# Fitting an antibody to a basic surface of ribonuclease P protein

An arginine on a helix of the bacterial ribonuclease P protein component lies between the heavy and light chains of our starting antibody Fv. Around it are more basic residues and a patch of hydrophobic side chains.

Target: MIGIKVKGSFRFTKKQRITYPQDFRRVMKLGRRLSSQNFVLFLKRNDHLFHRLGVVIKKEIGPATFRNRMKRYLREFFRLHRHQIKGSYDIILMVKKGCSINRYQEAEEELKKLFVI

Starting Fv: VH: DVQLQESGPSLVKPSQTLSLTCSVTGDSDNVNLLSWIRKFPGNRLEYMGYVLFNGSTGYNPSLKSRISITRDTSKNQYYLDLNSVTTEDTATYYCANEVTPYWGQGTLVTVSA VL: DIVLTQSPATLSVTPGNSVSLSCRASQSVSNILHWYQQKSHESPRLLIKFASTLQSGIPSRFSGSGSGTDFTLSINSVETEDFGMYFCQQDETDYDTFGGGTKLEIK

Predicted complex (target, then binder):
């Protein structure tokens, strides 16, 4: 019945992803940088009228299973919470070396503090 | 915090490839973007290009056919290759993130026959 | 290409006096304009980012202003350590450009 996008959609679409190298460069070079125990956040205002997310997880962070799990946590957080972030930003989330996150709830709690939401 | 040091030949002959290395020490895990910038005799600065954490690059259009910027994360090194050099490529070459900022000390490369 | 035109090319000043250096862009760069100092045999030193934000560790006698196409670096009460080259840089586009520089020298 309802299988189409509706008001308040929580889908994480291709348009909401940062993909081009120049966009990563701009946000990481010129954006505001915030840090927590396990994450680094880069924020730069954009003109898209919606938030976009780029996720950075370097190979030395851990095995592929861990990196894929962290990627899912960060994308899930964005999907569920982006409407609580005022404005329109290009957002880069980076996982720090030595990350100790084991469950989504742990990531969510830390990220809410980092975004002040 | 982060220290950058350029190295390579100080003299290169025309038509050869100029190859430089930028070595990173200190808090290298925070280097997610590295740029190459050069200063010509007469004090003109030129942005050459960059490489990101994932190996993606962007180049100054005036150099795009001749330039390659690469990295080796296991060695914490970044590389500049500039092909088919002429005497007009004589400059001091810097590796940097100029707004953070981090700058190497620069290395003078002279291109002459 | 965005061209940054710095003027004057050379500025002679007696220590203790104040100066202003101009940087004009060929098209708007918003506030994405940075100022650097470079002394002989040294790497460039970031002074001001985003037109007006003083970089940590830079003396408060330095200040920046402007947006769009017209930008100014001001130095109140120039000290002998301030002599050298000054460059502006725009970072609004996918690759940067630099101005031609202003040489600040003792009068």
């Amino acid at each position: 019945m309802i299988g189409i996008k509706v008001k308040g959609s929580f889908r994480f679409t291709k348009k909401q992803r940062i993909t081009y190298p120049q966009d990563f460069r701009r946000v990481m070079k010129l954006g505001r940088r915030l840090s927590s125990q396990n994450f680094v956040l880069f924020l730069k205002r954009n003109d898209h009228l919606f938030h976009r997310l780029g996720v950075v997880i370097k190979k030395e962070i851990g095995p592929a299973t861990f990196r894929n799990r962290m990627k899912r946590y960060l994308r899930e957080f964005f999907r569920l919470h982006r409407h609580q972030i005022k404005g329109s930003y290009d957002i880069i989330l980076m996982v720090k070396k030595g990350c100790s996150i084991n469950r989504y709830q742990e990531a969510e709690e830390e990220l809410k503090k980092l975004f002040v939401i | 915090d982060v220290q950058l040091q350029e190295s390579g030949p100080s003299l290169v002959k025309p038509s050869q490839t100029l190859s430089l290395t930028c070595s990173v020490t200190g808090d290298s895990d925070n280097v997610n973007l590295l740029s190459w910038i050069r200063k010509f005799p007469g004090n003109r600065l030129e942005y050459m290009g960059y490489v990101l954490f994932n190996g993606s690059t962007g180049y100054n259009p005036s150099l795009k056919s001749r330039i390659s910027i690469t990295r080796d994360t296991s060695k914490n090194q970044y590389y500049l290759d500039l092909n088919s050099v002429t005497t007009e490529d004589t400059a001091t070459y810097y590796c940097a993130n100029e707004v953070t900022p981090y700058w190497g000390q620069g290395t003078l490369v002279t291109v002459s026959a | 290409d965005i061209v940054l035109t710095q003027s004057p090319a050379t500025l002679s000043v007696t220590p203790g006096n104040s100066v202003s250096l101009s940087c004009r862009a060929s098209q708007s760069v918003s506030n994405i304009l940075h100022w650097y100092q470079q002394k002989s045999h040294e790497s460039p030193r970031l002074l001001i980012k985003f037109a007006s934000t003083l970089q940590s560790g830079i003396p408060s006698r330095f200040s920046g202003s402007g947006s769009g196409t017209d930008f100014t670096l001001s130095i109140n009460s120039v000290e002998t350590e301030d002599f050298g080259m000054y460059f502006c840089q725009q970072d609004e586009t996918d690759y940067d450009t630099f101005g031609g520089g202003t040489k600040l020298e003792i009068k």

Every structure and binding effect here is a computed prediction, and none is an experimental finding. The prefixes H: and L: mark the antibody's heavy and light chains, while target residues have no prefix. Numbering is sequential along each chain.

That arginine is Arg25. It and Lys29 meet both greasy heavy-chain side chains and acidic light-chain ones, while H:Phe53 rests against Phe24, Met28 and Val56. Each mutant is built on and compared with the baseline, the best design so far.

## 1. H:L52Y/L:D96G

H:L52Y/L:D96G appears to impair predicted binding severely. In the baseline, H:Leu52 in CDR-H2 lies against Pro21 and Arg25, and L:Asp96 in CDR-L3 forms salt bridges with Arg25 and Lys29. The mutant has no reliable pose, so added bulk and lost charge both remain suspects.

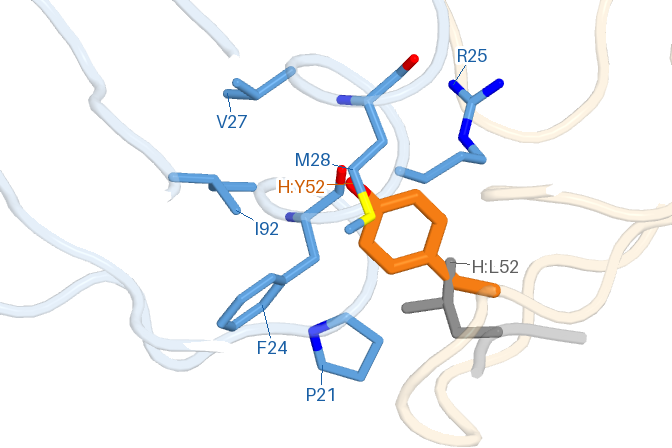
H:L52Y near Pro21, Phe24, Arg25 and Met28, overlaid on the baseline pose, with the old side chain gray, the new one orange and target residues blue. Dashes in these pictures mark polar contacts in a single prediction; only those that persist from model to model count as bonds in the text.

## 2. H:L52Y/L:Y95H

H:L52Y/L:Y95H, placed in the baseline, shifts predicted binding very unfavorably, again leaving the pose uncertain. L:Tyr95 has no stable contact to lose. Suspicion therefore falls on the shared tyrosine at H:52, perhaps too large for leucine's place, though it is never tested alone.

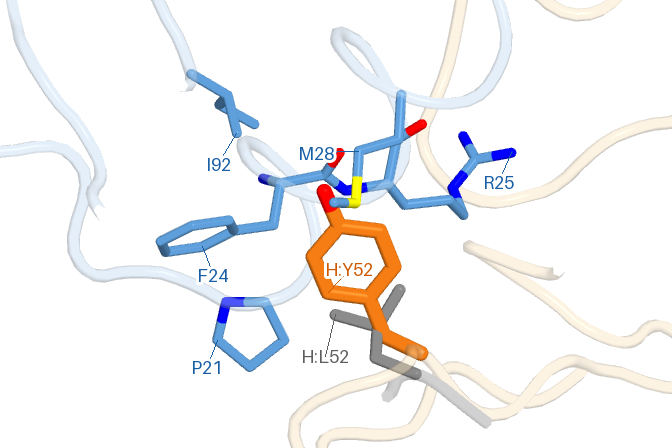
H:L52Y overlaid on the baseline pose, near Pro21, Phe24, Arg25 and Met28.

## 3. H:L33S/L:D94S

Computed for H:L33S/L:D94S: much weaker binding, without a trustworthy pose. H:Leu33 in CDR-H1 normally contacts Arg25 and Lys29, whose long aliphatic stems suit a hydrophobic partner. L:Asp94 touches Gln22 and pairs with Arg26. Serines offer neither the bulk nor the charge, and either loss could matter.

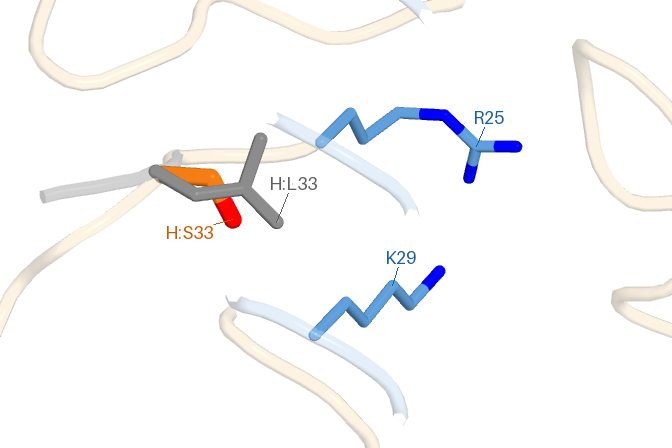
H:L33S overlaid on the baseline pose, beside Arg25 and Lys29.

## 4. H:L33E/H:Y50E

After H:L33E/H:Y50E, the Fv is predicted to hold on far more loosely than the baseline. Both original residues lean on Arg25, and no convincing pose emerges with the glutamates. Acids look natural beside an arginine, but these positions probably need nonpolar surface more than charge.

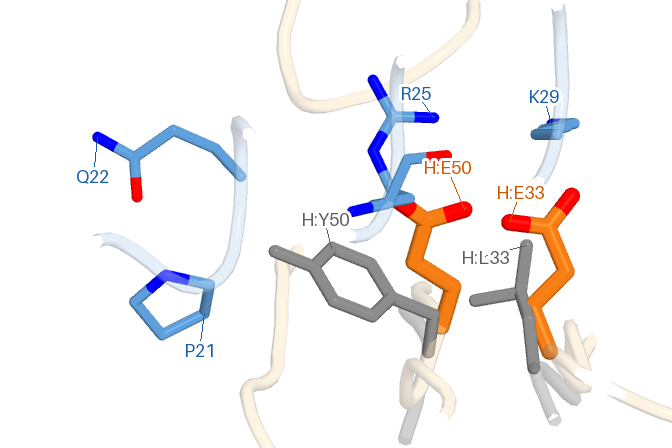
H:L33E/H:Y50E overlaid on the baseline pose, with Pro21, Gln22, Arg25 and Lys29.

## 5. H:Y50D/H:S56Q

CDR-H2 receives H:Y50D/H:S56Q, and the predicted outcome is a steep decline. The ring that covers Arg25 goes, and the small serine beside Pro21 grows. With no dependable pose I cannot separate the two, but an acid at H:50 again accompanies a large loss.

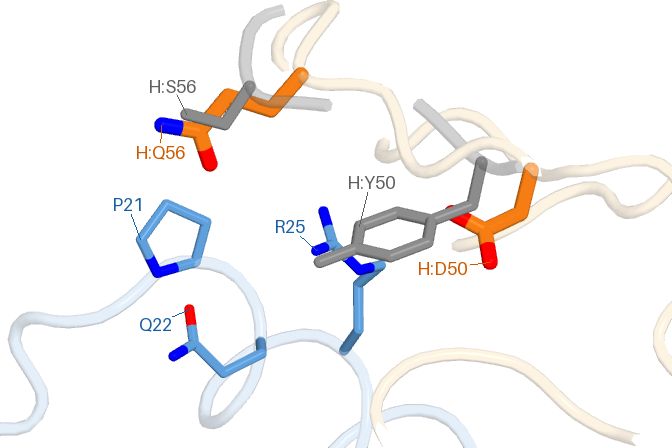
H:Y50D/H:S56Q with Pro21, Gln22 and Arg25.

## 6. H:L33K/L:I32V

H:L33K/L:I32V appears to impair binding badly in the model, which cannot settle on a pose. L:Ile32 only grazes Leu30, so trimming it seems the smaller change. Lysine at H:33 would bring a positive charge up against Arg25 and Lys29, making it the likelier cause.

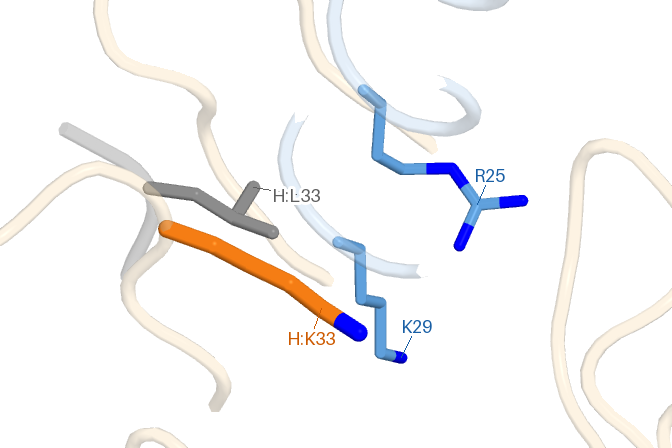
H:L33K overlaid on the baseline pose, beside Arg25 and Lys29.

## 7. L:E92D/L:T93S

L:E92D/L:T93S leaves predicted binding about where it was, and the baseline stays. Position L:92 brushes Arg26 before and after, while the faint contact at L:93 moves from Arg25 to Arg26. These are conservative swaps at residues that scarcely engage the target.

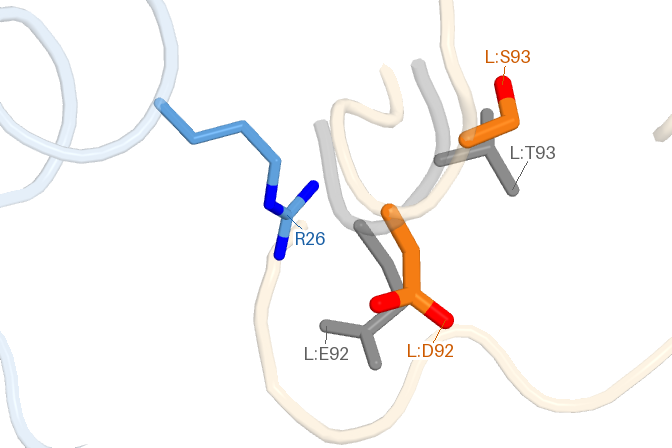
L:E92D/L:T93S beside Arg26.

## 8. H:L52F

Computed for H:L52F alone: weaker binding. Leucine contacts Pro21 and Arg25, whereas the new ring turns to Phe24 and Met28, and H:Phe53 loses both of those partners. H:Leu33 also lets go of Lys29. H:Glu98 gains a salt bridge to Arg25, and CDR-L3 gains backbone hydrogen bonds to Arg26, but evidently these do not compensate. I infer that an aromatic at H:52 crowds its neighbor, which would fit the tyrosine mutants too.

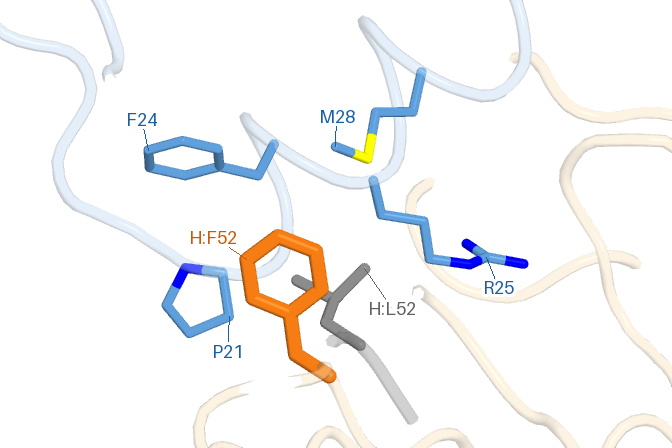
H:L52F among Pro21, Phe24, Arg25 and Met28.

## 9. H:Y50W/H:N54D

After H:Y50W/H:N54D, the Fv is predicted to hold on more tightly, and this becomes the baseline. Where tyrosine contacts just Arg25, the broader indole also reaches Pro21 and Gln22. Tryptophan is a good partner for arginine, offering both nonpolar surface and cation–π attraction. Position H:54 makes no lasting contact either way, although its new charge could help at a distance.

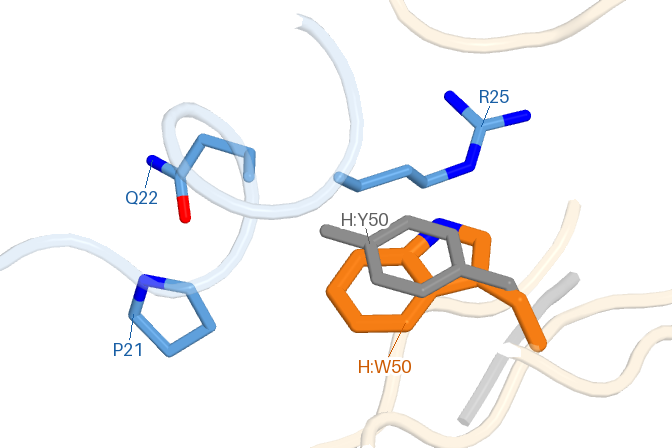
H:Y50W with Pro21, Gln22 and Arg25.

## 10. H:F53V/L:D91T

The next change is H:F53V/L:D91T, and the predicted outcome is a sharp decline. Valine gives up Phe24, Met28 and Val56 and touches Lys58 instead, while H:Asp29 loses its backbone hydrogen bond to that lysine. L:Thr91 still meets Lys29, but lacks the aspartate's salt bridge and its contact with Leu30. Vacating the hydrophobic patch is a plausible cause, though the mutations come together.

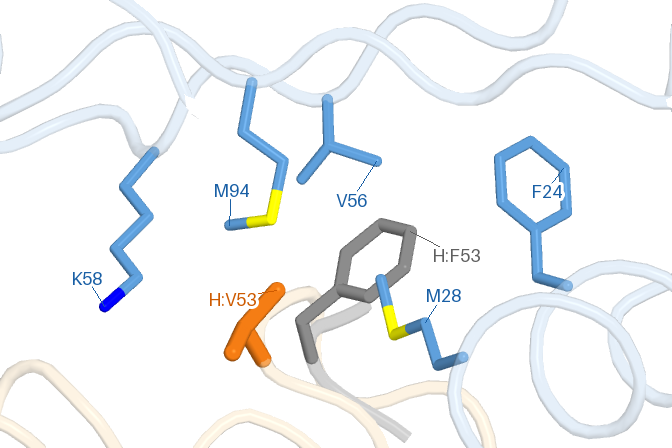
H:F53V with Phe24, Met28, Val56, Lys58 and Met94.

## 11. H:D29W

H:D29W appears to improve predicted binding and is carried forward. The aspartate in CDR-H1 makes a backbone hydrogen bond to Lys58 and touches Lys97. Tryptophan keeps both and adds packing against Lys58, Ile61 and Lys96. The lysine stems seem to make a good bed for a large ring. Removing an acid that starts out near Glu60 may also help.

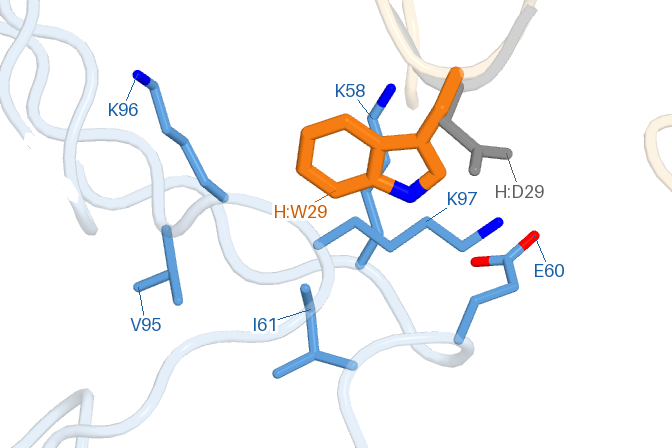
H:D29W among Lys58, Glu60, Ile61, Lys96 and Lys97.

## 12. L:I32K/L:D96N

L:I32K/L:D96N shifts predicted binding unfavorably. Asparagine still reaches Arg25 and Lys29, but with hydrogen bonds in place of salt bridges. The lysine at L:32 keeps the contact with Leu30 while bringing its charge close to Lys44. L:Asp94 picks up Gln22, but both mutations probably worsen the electrostatic match.

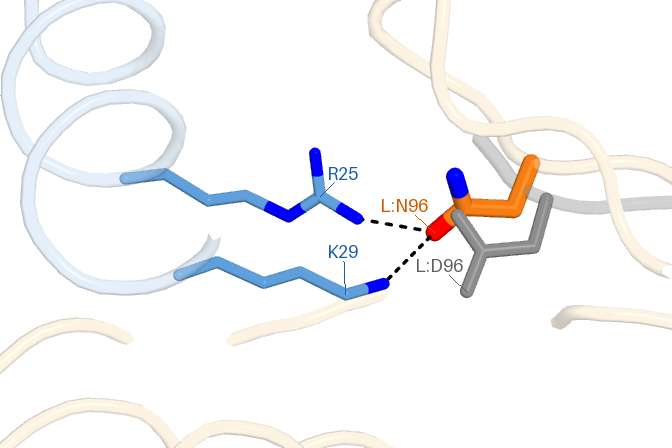
L:D96N with Arg25 and Lys29.

## 13. H:E98G/L:D94L

Computed for H:E98G/L:D94L: weaker binding. In this baseline, H:Glu98 in CDR-H3 forms salt bridges with Arg25 and Lys29 and lies along the lysine, which glycine only skims. Leucine at L:94 keeps the backbone hydrogen bond to Arg25 and adds contact with Gln22. The lost bridges are the visible cost, though removing either acid could contribute.

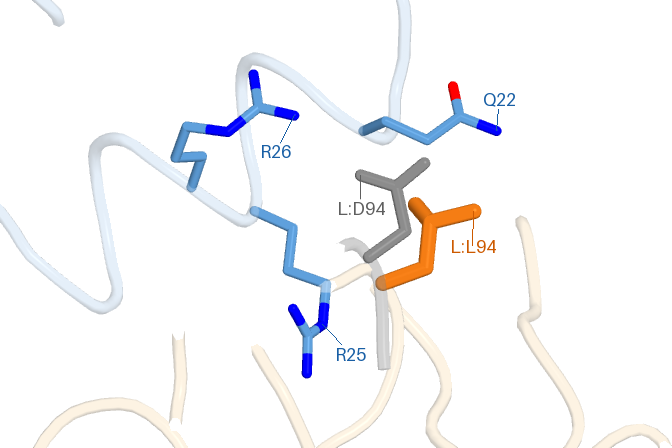
L:D94L with Gln22, Arg25 and Arg26.

## 14. H:S56F/L:F50W

After H:S56F/L:F50W, the modelled grip is looser than the baseline's. H:56 still contacts Pro21, and L:50 in CDR-L2 still contacts Leu30. The larger side chains find no new partners, and the contacts do not explain the decline.

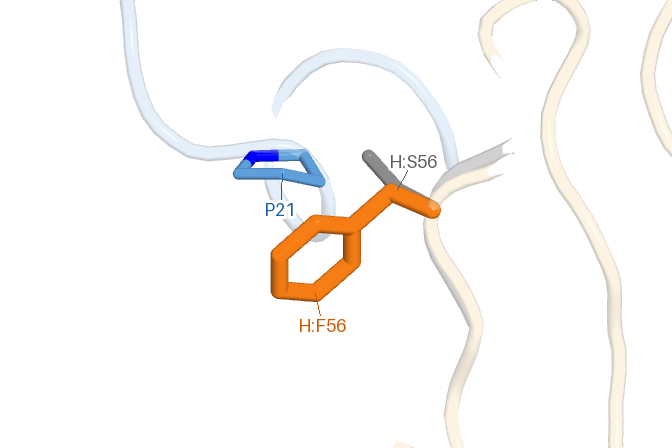
H:S56F beside Pro21.

## 15. H:N30D/L:D91A

With H:N30D/L:D91A, the predicted outcome is an improvement, giving a new baseline. H:Asn30 has no steady partner, but aspartate forms a salt bridge with Arg33 on a target strand. Alanine at L:91 gives up the bridge to Lys29 and only brushes Arg26, Lys29 and Leu30. Meanwhile H:Trp29 trades packing on Lys58 and Ile61 for Val40, and H:Trp50 leaves Pro21.

The new bridge may drive the gain, but I cannot tell whether alanine helps or is merely tolerated. The acid at L:91 is dispensable here, which points further toward H:F53V in mutant 10.

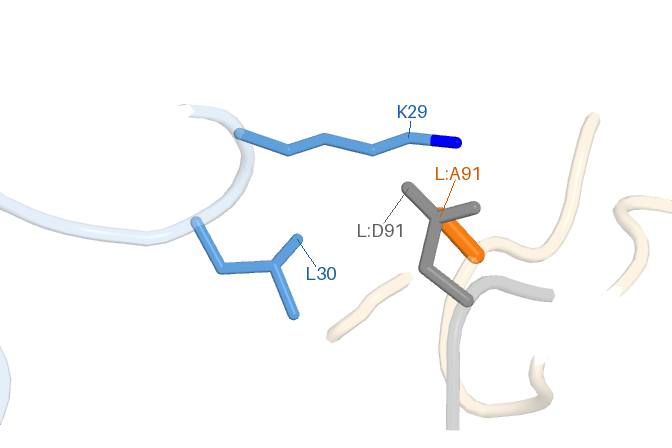
L:D91A beside Lys29 and Leu30.

## 16. H:S28P/L:F50I

H:S28P/L:F50I appears to impair predicted binding. Proline loses serine's faint contacts with Lys58 and Glu60, and isoleucine hardly reaches Leu30. Both heavy-chain tryptophans return to their previous partners, H:Val31 loses a backbone hydrogen bond to Lys58, and H:Leu33 slips off Lys29. Proline may distort CDR-H1, while the missing ring may weaken the light chain's hold.

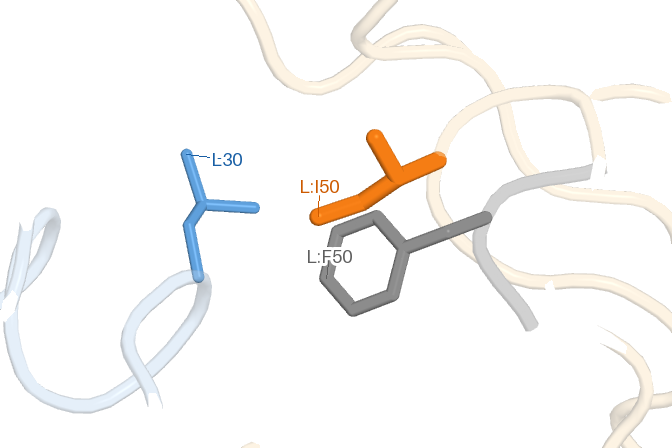
L:F50I beside Leu30.

## 17. H:L33D/H:E98D

H:L33D/H:E98D shifts predicted binding very unfavorably. H:Asp33 does form a salt bridge with Arg25, but sacrifices leucine's packing on Arg25 and Lys29. H:Asp98, one methylene shorter than glutamate, loses both its bridges and has no stable contact. The tryptophans shift back here too. Charge seems useful only where it reaches a partner without displacing good packing.

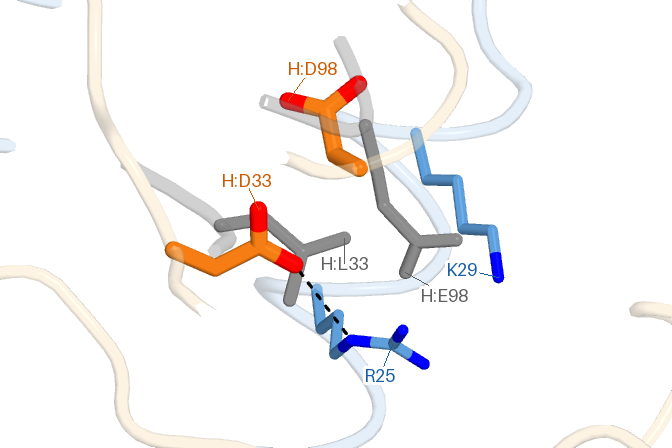
H:L33D/H:E98D with Arg25 and Lys29.

## 18. L:D94N

Computed for L:D94N: weaker binding. Asparagine retains the backbone hydrogen bond to Arg25 and adds contact with Gln22. Elsewhere, H:Asn32 gains Met94 and H:Trp50 regains Pro21, while H:Val31 loses its bond to Lys58. The aspartate has no salt bridge in this baseline, so the local contacts do not explain the loss. Longer-range attraction to the basic helix might, and would also fit the serine and leucine mutants.

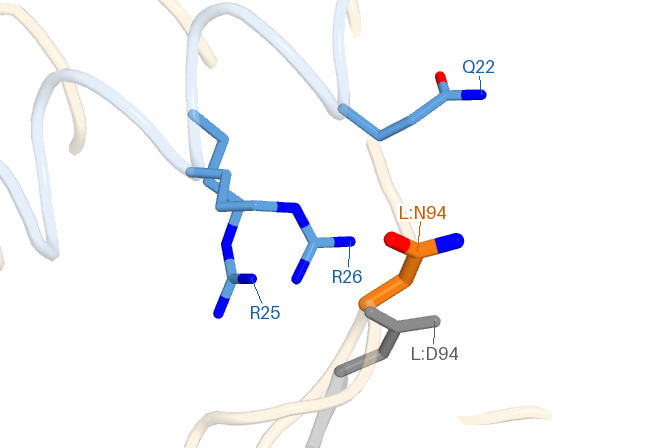
L:D94N with Gln22, Arg25 and Arg26.

## What the target wants

The best design is mutant 15, carrying H:D29W/H:N30D/H:Y50W/H:N54D/L:D91A. It is predicted to bind far better than the starting Fv, and its interface is modelled with confidence.

Best Fv: VH: DVQLQESGPSLVKPSQTLSLTCSVTGDSWDVNLLSWIRKFPGNRLEYMGWVLFDGSTGYNPSLKSRISITRDTSKNQYYLDLNSVTTEDTATYYCANEVTPYWGQGTLVTVSA VL: DIVLTQSPATLSVTPGNSVSLSCRASQSVSNILHWYQQKSHESPRLLIKFASTLQSGIPSRFSGSGSGTDFTLSINSVETEDFGMYFCQQAETDYDTFGGGTKLEIK

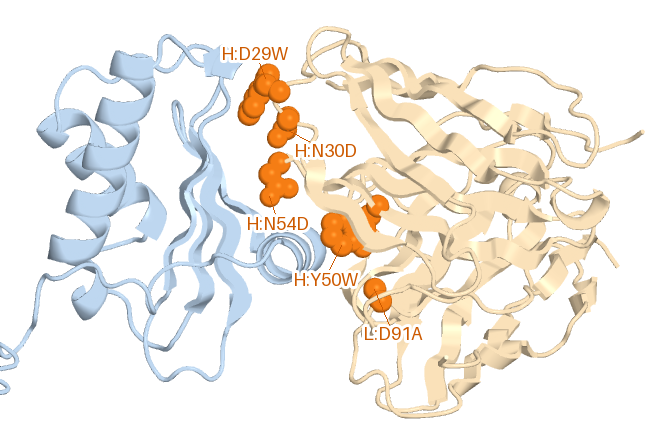
The whole complex, with the target pale blue, the Fv pale orange and side chains that differ from the start as orange spheres.

The predictions favor surrounding Arg25 and Lys29 with both nonpolar surface and well-placed acids. H:Leu33 and H:Trp50 supply the surface, while H:Glu98 and L:Asp96 supply the salt bridges. They also favor leucine at H:52 beside phenylalanine at H:53, which covers Phe24, Met28 and Val56, and phenylalanine at L:50 against Leu30.

In CDR-H1, the models prefer tryptophan at H:29, lying against Val40, Met94, Lys96 and Lys97, and an aspartate at H:30 facing Arg33, with the loop's hydrogen bonds to Lys58 intact. L:94 does best as an acid, whereas L:91 can be small and neutral.

The predictions disfavor aromatics at H:52, polar or charged residues at H:33, acids at H:50, a shorter side chain at H:98 and added lysines near the target's own. Only the preferences at H:29, H:52 and L:94 are backed by single mutations; the rest are inferred from pairs.